User: The target is a methyltransferase type 11 domain-containing protein from the Bacillus cereus group, and the design is a 71-residue minibinder.

Target: MDDGCALIDIYQPLYWKKISGQEMSLSSAMRKYEYDSINERMLDHWWNPNYPNDIVTQSLRCYTVEEISHLCDEAGLSIVGFFPGGAFDFEQSRYKEQASLYDCLSYRIKVKKK

Starting design: NDDVELRSVRRGNLRLSLRKLSSTGEYEIRIRVGDVVSVVPLGISEESEAIRIFRRMLAIFGINVKFPDDN

A model of the two together, with the target as the first chain:
Amino acid sequence: MDDGCALIDIYQPLYWKKISGQEMSLSSAMRKYEYDSINERMLDHWWNPNYPNDIVTQSLRCYTVEEISHLCDEAGLSIVGFFPGGAFDFEQSRYKEQASLYDCLSYRIKVKKK
Amino acid sequence: NDDVELRSVRRGNLRLSLRKLSSTGEYEIRIRVGDVVSVVPLGISEESEAIRIFRRMLAIFGINVKFPDDN
Repeated sequence: MDDGCALIDIYQPLYWKKISGQEMSLSSAMRKYEYDSINERMLDHWWNPNYPNDIVTQSLRCYTVEEISHLCDEAGLSIVGFFPGGAFDFEQSRYKEQASLYDCLSYRIKVKKK
Repeated sequence: NDDVELRSVRRGNLRLSLRKLSSTGEYEIRIRVGDVVSVVPLGISEESEAIRIFRRMLAIFGINVKFPDDN
């Protein structure tokens, strides 16, 4: 850390739980989100509808604010800032560049050593 | 401080690019269709794995790419 601070990007489980099951198309491909509540991971599935058995999936860990706060404390880090990102509004089909901490798809934290 | 674009493949108004984020060292794929950009974070830091996934994503869009091919 140059000034003793670091920035970490965290996926917000509240968002990914809410949009679990949303399916969309992009060009000739399909995309579907699934939230794995057991492992707290967002799954991002992609496939060509002509070859539905060939699915490419990304799996990304989500942390609640409480979980990441606990982990930082255990690691000897103090969180000095929370910076929420944006969110996609599926009802309006619009991306919002800024959302609240509990509505964003991801948030960034600023940490420093205790 | 700049992300690195490792691969870029275009077909008409469709462009897929594989990028390495300078901030995390992790890879993502950007998919552009006309003016719309979709981001696919891969959650991996290994370049060979990222290239393998990129090839699979290209195939999903019906794009054949000549990479060295062991799979």

How does the design sit on the target?

Model: It uses two strands, a loop and a helix. From the binder's strands, I31 and V33 meet target L26, I31 and V40 meet target W46, and V39 makes a backbone hydrogen bond to target R31. Binder P41 and loop residue L42 rest on target L60 and Q58. From the helix, M57, I60 and F61 gather around target W46, while R56 forms a salt bridge with target D54.

Structures and outcomes here are computed, not measured, with each effect coming from a comparison of predicted interfaces. Each candidate makes swaps in the baseline, the best binder so far.

User: What happens with V33→L, I60→T and F61→H?

Model: This candidate is predicted to bind far more weakly. In the baseline, I60 nestles among target A29, W46, W47, N48 and V56, and F61 lies against target S27, A29 and W46. No reliable pose emerges afterward. Polar side chains probably suit this largely hydrophobic patch poorly, though the bulkier L33 may contribute.

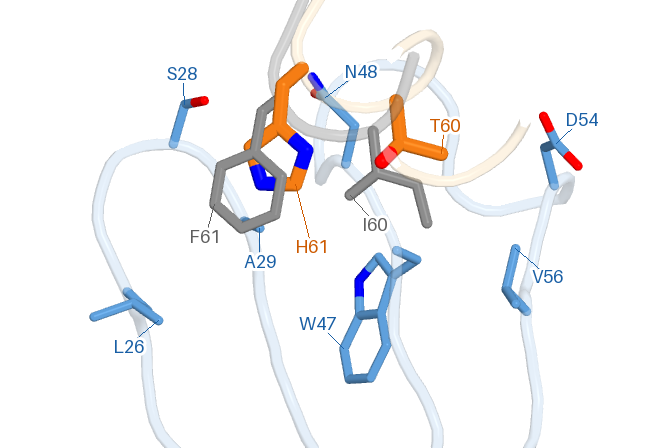
Binder I60→T and F61→H are overlaid on the baseline pose near target A29, W47 and V56, with old side chains gray, new ones orange and target residues blue. Throughout, dashed lines are the polar contacts of just the one model drawn; a bond that most other predictions lack is treated as absent in the text.

User: And I31→M, V39→L and I60→S?

Model: It ranks far lower, with no dependable placement. Serine would remove most of the hydrophobic bulk at binder position 60, and methionine changes the shape that meets target L26 and W46. The bond to target R31 uses the binder's backbone, so leucine could in principle keep it.

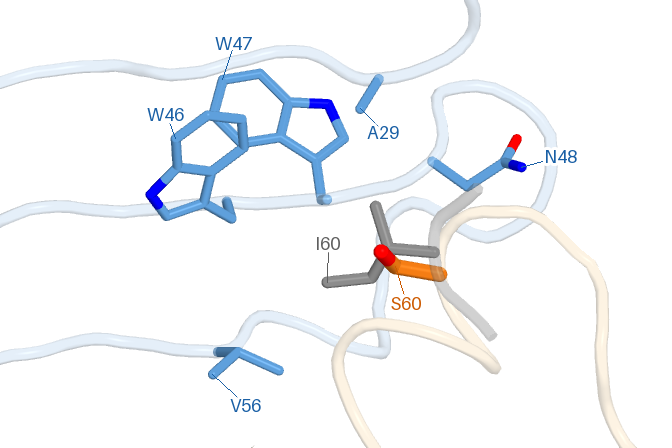
Binder I60→S is overlaid on the baseline pose beside target W46, N48 and V56.

User: How about P41→F, L42→Q and M57→E?

Model: These are computed to be strongly unfavorable. The old residues touch target L60, Q58, and the W46 and V56 pair, respectively, but the new binder cannot be placed with confidence. One likely cost is burying glutamate's charge where methionine lies against nonpolar side chains.

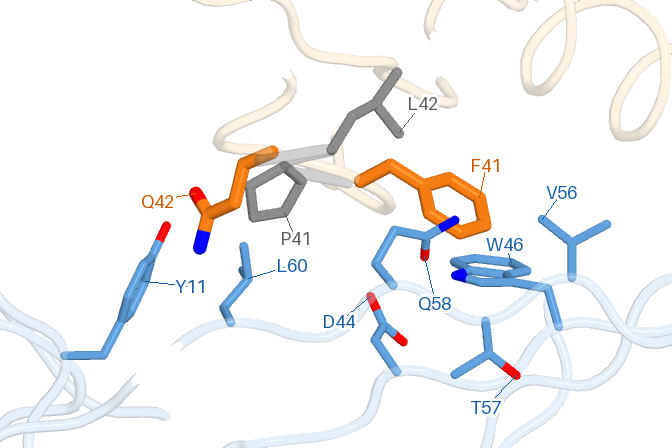
Binder P41→F and L42→Q are overlaid on the baseline pose near target Q58 and L60.

User: What do V33→Q and S38→A do?

Model: The candidate is predicted to bind more tightly and becomes the baseline. On the binder's third strand, Q33 trades valine's contact with target L26 for packing against target S27 and a hydrogen bond to its backbone, which suits a longer side chain ending in an amide. Binder L14 now reaches that serine too. Binder A38, like the serine it replaces, only grazes target L26 and R31, and also brushes W46. The new bond may help, but neither swap is isolated.

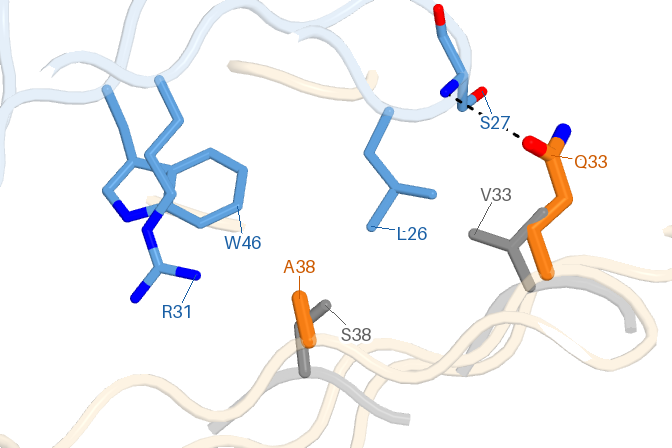
Binder V33→Q and S38→A appear with target L26, S27, R31 and W46.

User: What about L14→Y with R56→Y?

Model: The pair is predicted to bind much worse, and its pose is uncertain. Binder R56 pairs with target D54, hydrogen-bonds to the I55 backbone and leans on V56; tyrosine lacks its charge and flexibility. A ring at binder position 14, on the second strand, might also crowd target S27.

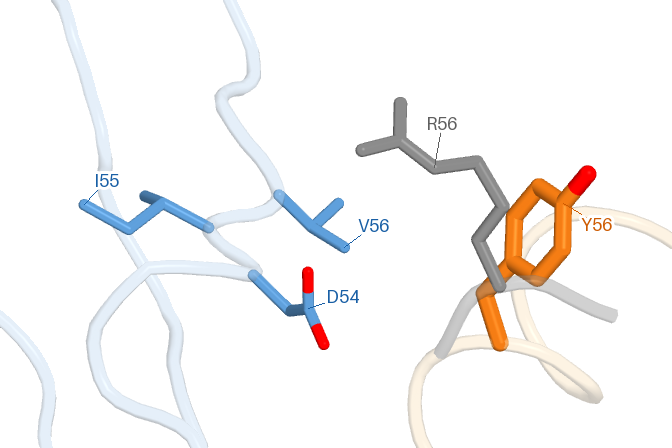
Binder R56→Y appears with target D54, I55 and V56.

User: And L6→V, V36→K and R52→A?

Model: The ranking is about the same, so the baseline stays. Binder positions 6 and 52 make no lasting contact before or after, and K36 rests on target L26 as valine does, presumably through its hydrocarbon stem. Binder A38 gains packing against target W46, while the salt bridge from binder R56 to target D54 disappears, suggesting that the bridge is dispensable here.

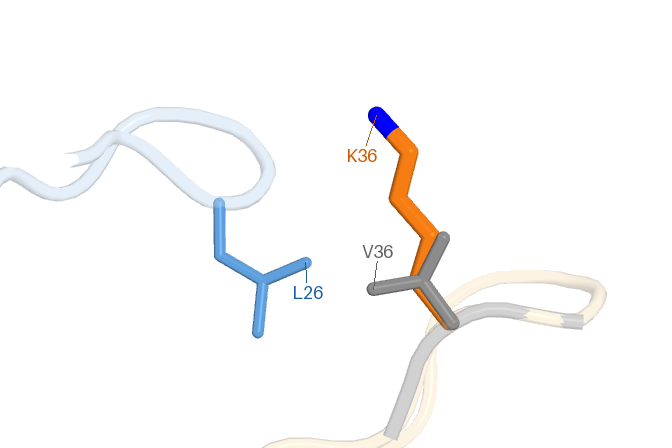
Binder V36→K appears beside target L26.

User: How do L14→S and L42→Y fare?

Model: They rank far lower. The smaller S14 scarcely reaches target S27, while Y42 keeps target Q58 and adds V56. Binder F61 gains contacts with target L26 and S28, but binder I60 loses its packing against target N48. These mixed changes do not explain so large a drop.

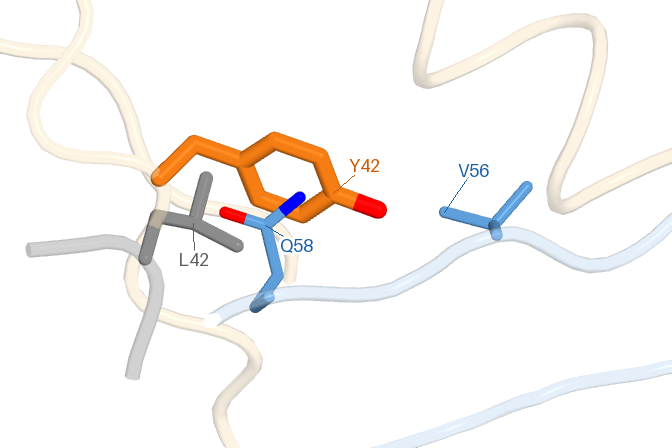
Binder L42→Y appears with target V56 and Q58.

User: What about V39→Q and M57→E?

Model: This candidate is predicted to bind far more weakly. The baseline's V39 bonds to target R31 and its M57 covers target W46 and V56, but no trustworthy pose remains. Both candidates carrying E57 fare badly, consistent with a penalty for charge at that spot, although both include other swaps.

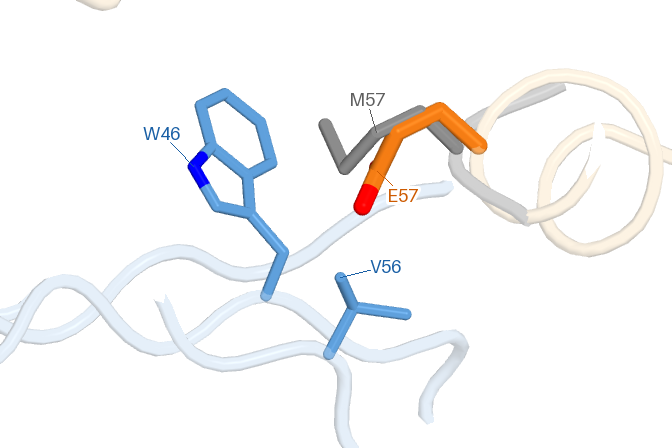
Binder M57→E is overlaid on the baseline pose against target W46 and V56.

User: And A38→P, R56→M and F61→S?

Model: The set is computed to be highly unfavorable, leaving the binding position unresolved. Methionine cannot reproduce arginine's polar bonds to target D54 and I55, and serine removes the ring lying on target A29 and W46. Proline may also distort the binder's fourth strand.

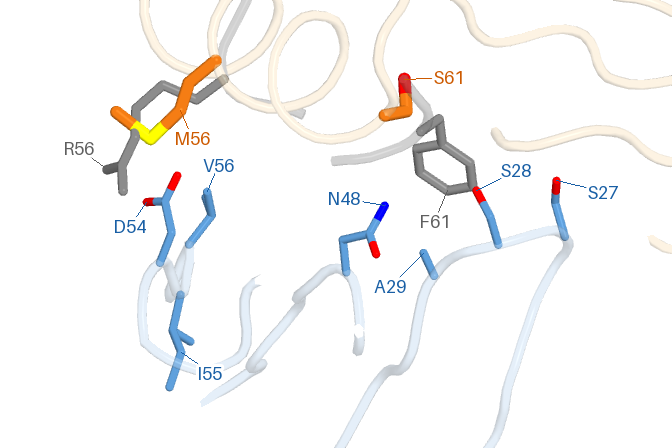
Binder F61→S and R56→M are overlaid on the baseline pose near target S27, A29 and D54.

User: What comes of V40→Q, M57→L and I60→L?

Model: It is predicted to bind much worse. All three original residues touch target W46, and the variant has no convincing pose. Glutamine would bring polarity to that ring, while the leucines stay hydrophobic but change shape, so either chemistry or fit could be responsible.

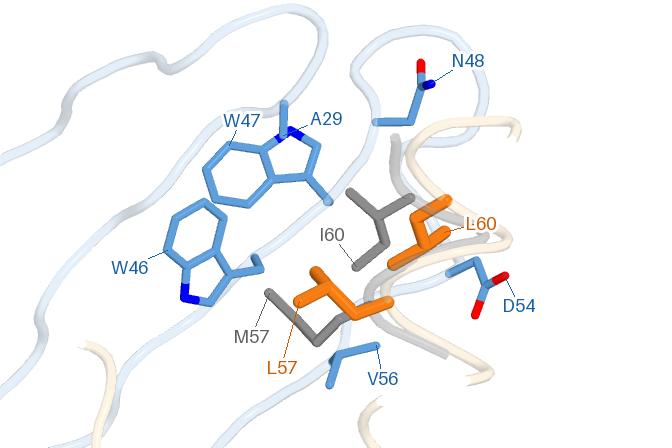
Binder I60→L and M57→L are overlaid on the baseline pose around target A29, W46 and V56.

User: How about P41→Q, G43→D and I44→V?

Model: This candidate is predicted to bind better and is carried forward as the baseline. Binder Q41 keeps proline's contact with target L60. In the adjoining loop, where glycine only skims that leucine, D43 packs against target S59 and L60 and makes a backbone hydrogen bond to target Q58. Binder position 44 still has no steady contact. A better seated loop is a plausible reason, though the swaps share the credit.

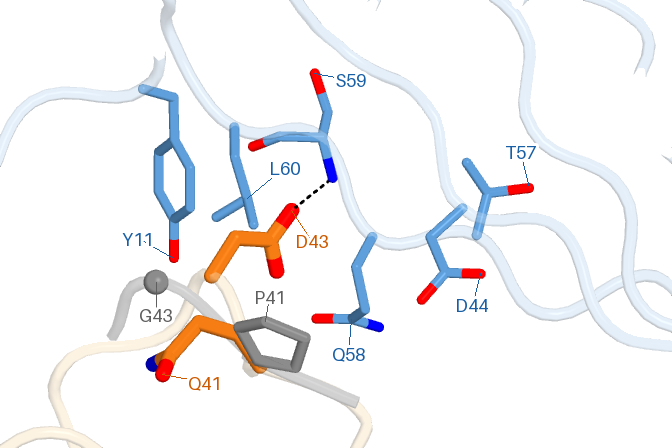
Binder P41→Q and G43→D appear with target Q58, S59 and L60.

User: What about I31→V, I53→M and I60→F?

Model: It ranks far lower and cannot be reliably positioned. Phenylalanine may be too large for isoleucine's niche by target W46 and V56. Valine also shortens the side chain meeting target L26 and W46, and methionine replaces a helix residue that only brushes target V56 and Q58.

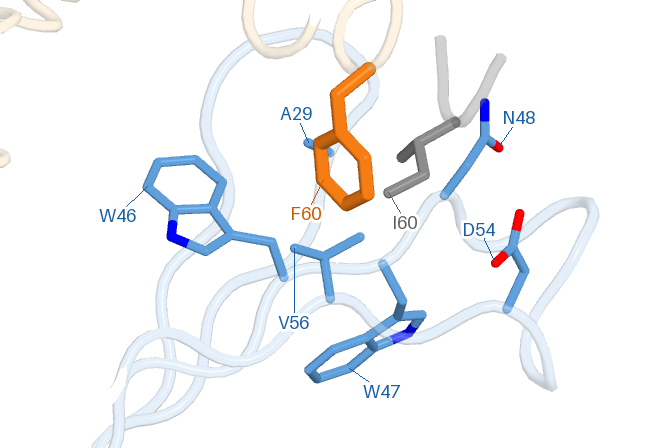
Binder I60→F appears among target A29, W46, N48 and V56.

User: And V40→W with D43→S?

Model: The pair is computed to be strongly unfavorable. Binder W40 leaves target W46 for V56, T57 and Q58, hydrogen-bonding to the last. Meanwhile binder S43 loses the loop's hold, and binder V39, Q41 and L42 lose their contacts with target R31, L60 and Q58. The large ring may be prying the strand and loop away.

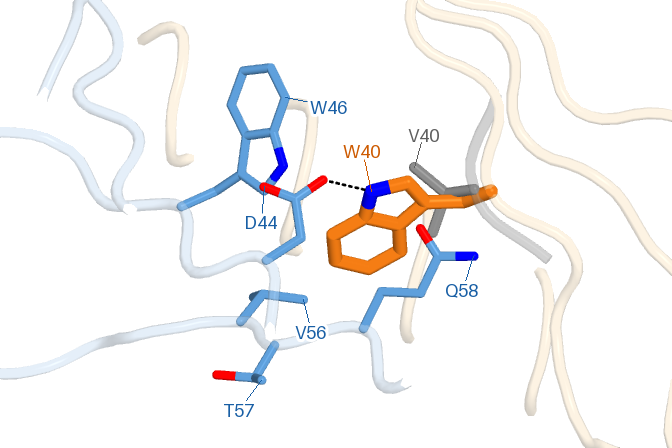
Binder V40→W appears near target W46, V56, T57 and Q58, with the old binder overlaid on the new pose.

User: What happens with Q33→P, R56→S and I60→L?

Model: This candidate is predicted to bind far more weakly, with no settled pose. Proline cannot donate glutamine's hydrogen bond to target S27 and may bend the strand, while serine is probably too short to reach target D54 and I55. Leucine again moves the branch point of the side chain beside target W46. Any of these could contribute.

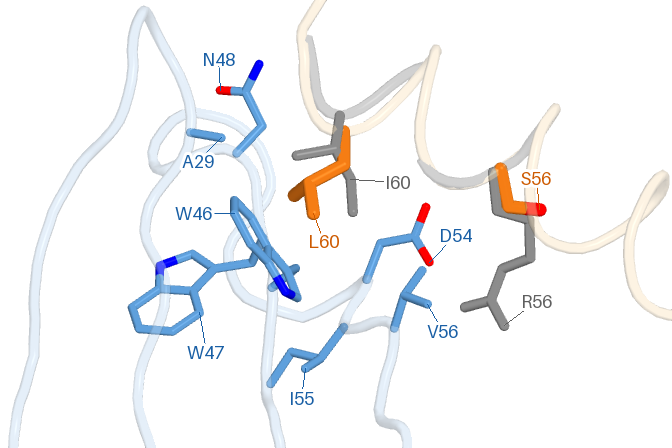
Binder I60→L and R56→S are overlaid on the baseline pose near target W46, D54, I55 and V56.

User: What do Q33→V, D43→S and F61→W do?

Model: Predicted binding is essentially unchanged, and the baseline stays. Binder V33 loses the hydrogen bond but packs against target L26 and S27. Binder W61 keeps target A29 and W46 while giving up L26 and S27. Here binder S43 retains the backbone bond to target Q58 and adds another hydrogen bond to it, though packing on target S59 and L60 goes. Binder I53 gains target Q58, and binder L14 loses target S27. Gains and losses may cancel, and the tolerance of S43 points toward V40→W as the problem in that earlier pair.

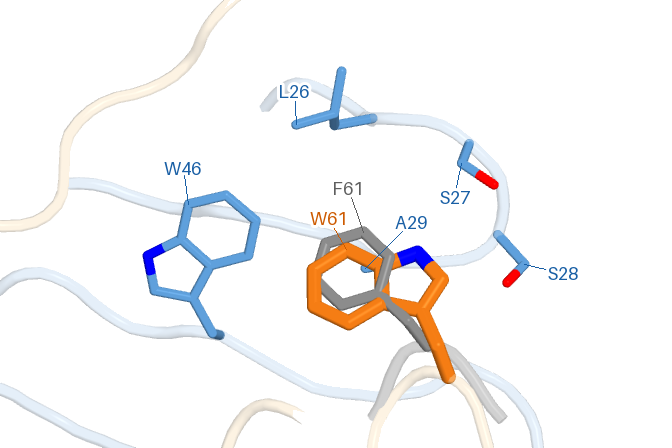
Binder F61→W appears with target L26, S27, A29 and W46.

User: And Q33→M with I60→S?

Model: It ranks far lower, and its placement is unreliable. Methionine lacks the amide that bonds to target S27, and serine would probably leave a gap where isoleucine meets target A29, W46 and V56.

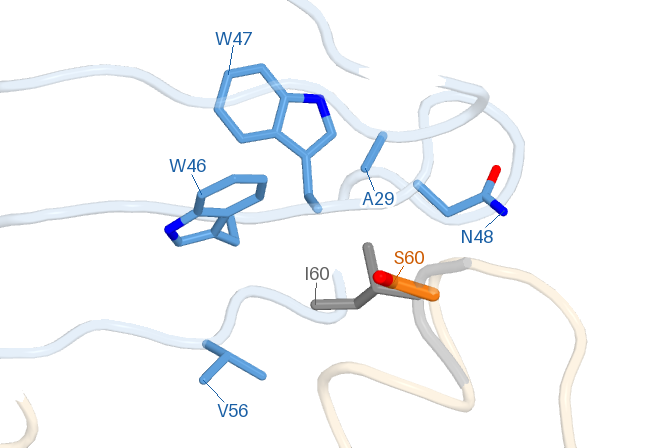
Binder I60→S is overlaid on the baseline pose among target A29, W46 and V56.

User: Which design is best overall?

Model: The one carrying V33→Q, S38→A, P41→Q, G43→D and I44→V. It is predicted to bind far more tightly than the start, with a confidently modelled interface.

Final design: NDDVELRSVRRGNLRLSLRKLSSTGEYEIRIRQGDVVAVVQLDVSEESEAIRIFRRMLAIFGINVKFPDDN

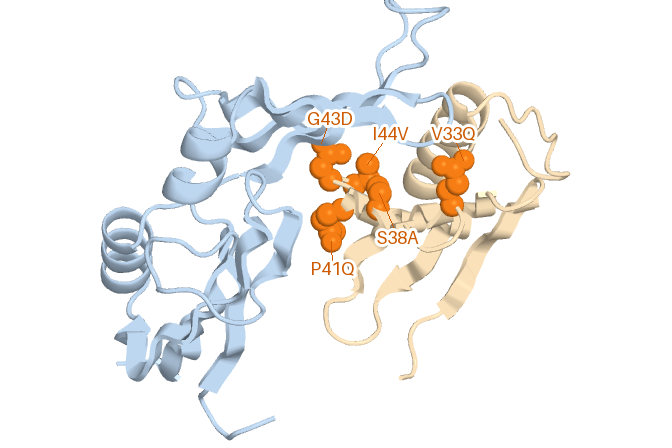
The final complex shows the target in pale blue and the binder in pale orange, with side chains that differ from the start as orange spheres.

User: So what does this target want from a binder?

Model: The predictions favor a closely fitted hydrophobic cluster around target W46, built from binder I31, V40, M57, I60 and an aromatic at 61, either phenylalanine or tryptophan. Every candidate replacing I60 ranks far lower, even with leucine, though always alongside other swaps.

Around that core, they favor keeping binder R56 by target D54 and I55, the backbone bond from binder V39 to target R31, and leucines at binder positions 14 and 42. Binder Q33 against target S27 and binder D43 against target Q58 suit the edges, although valine and serine there are tolerated in one combination. The predictions argue against polar or charged side chains in the core, large rings at binder positions 40 and 60, and new prolines in the contacting strands.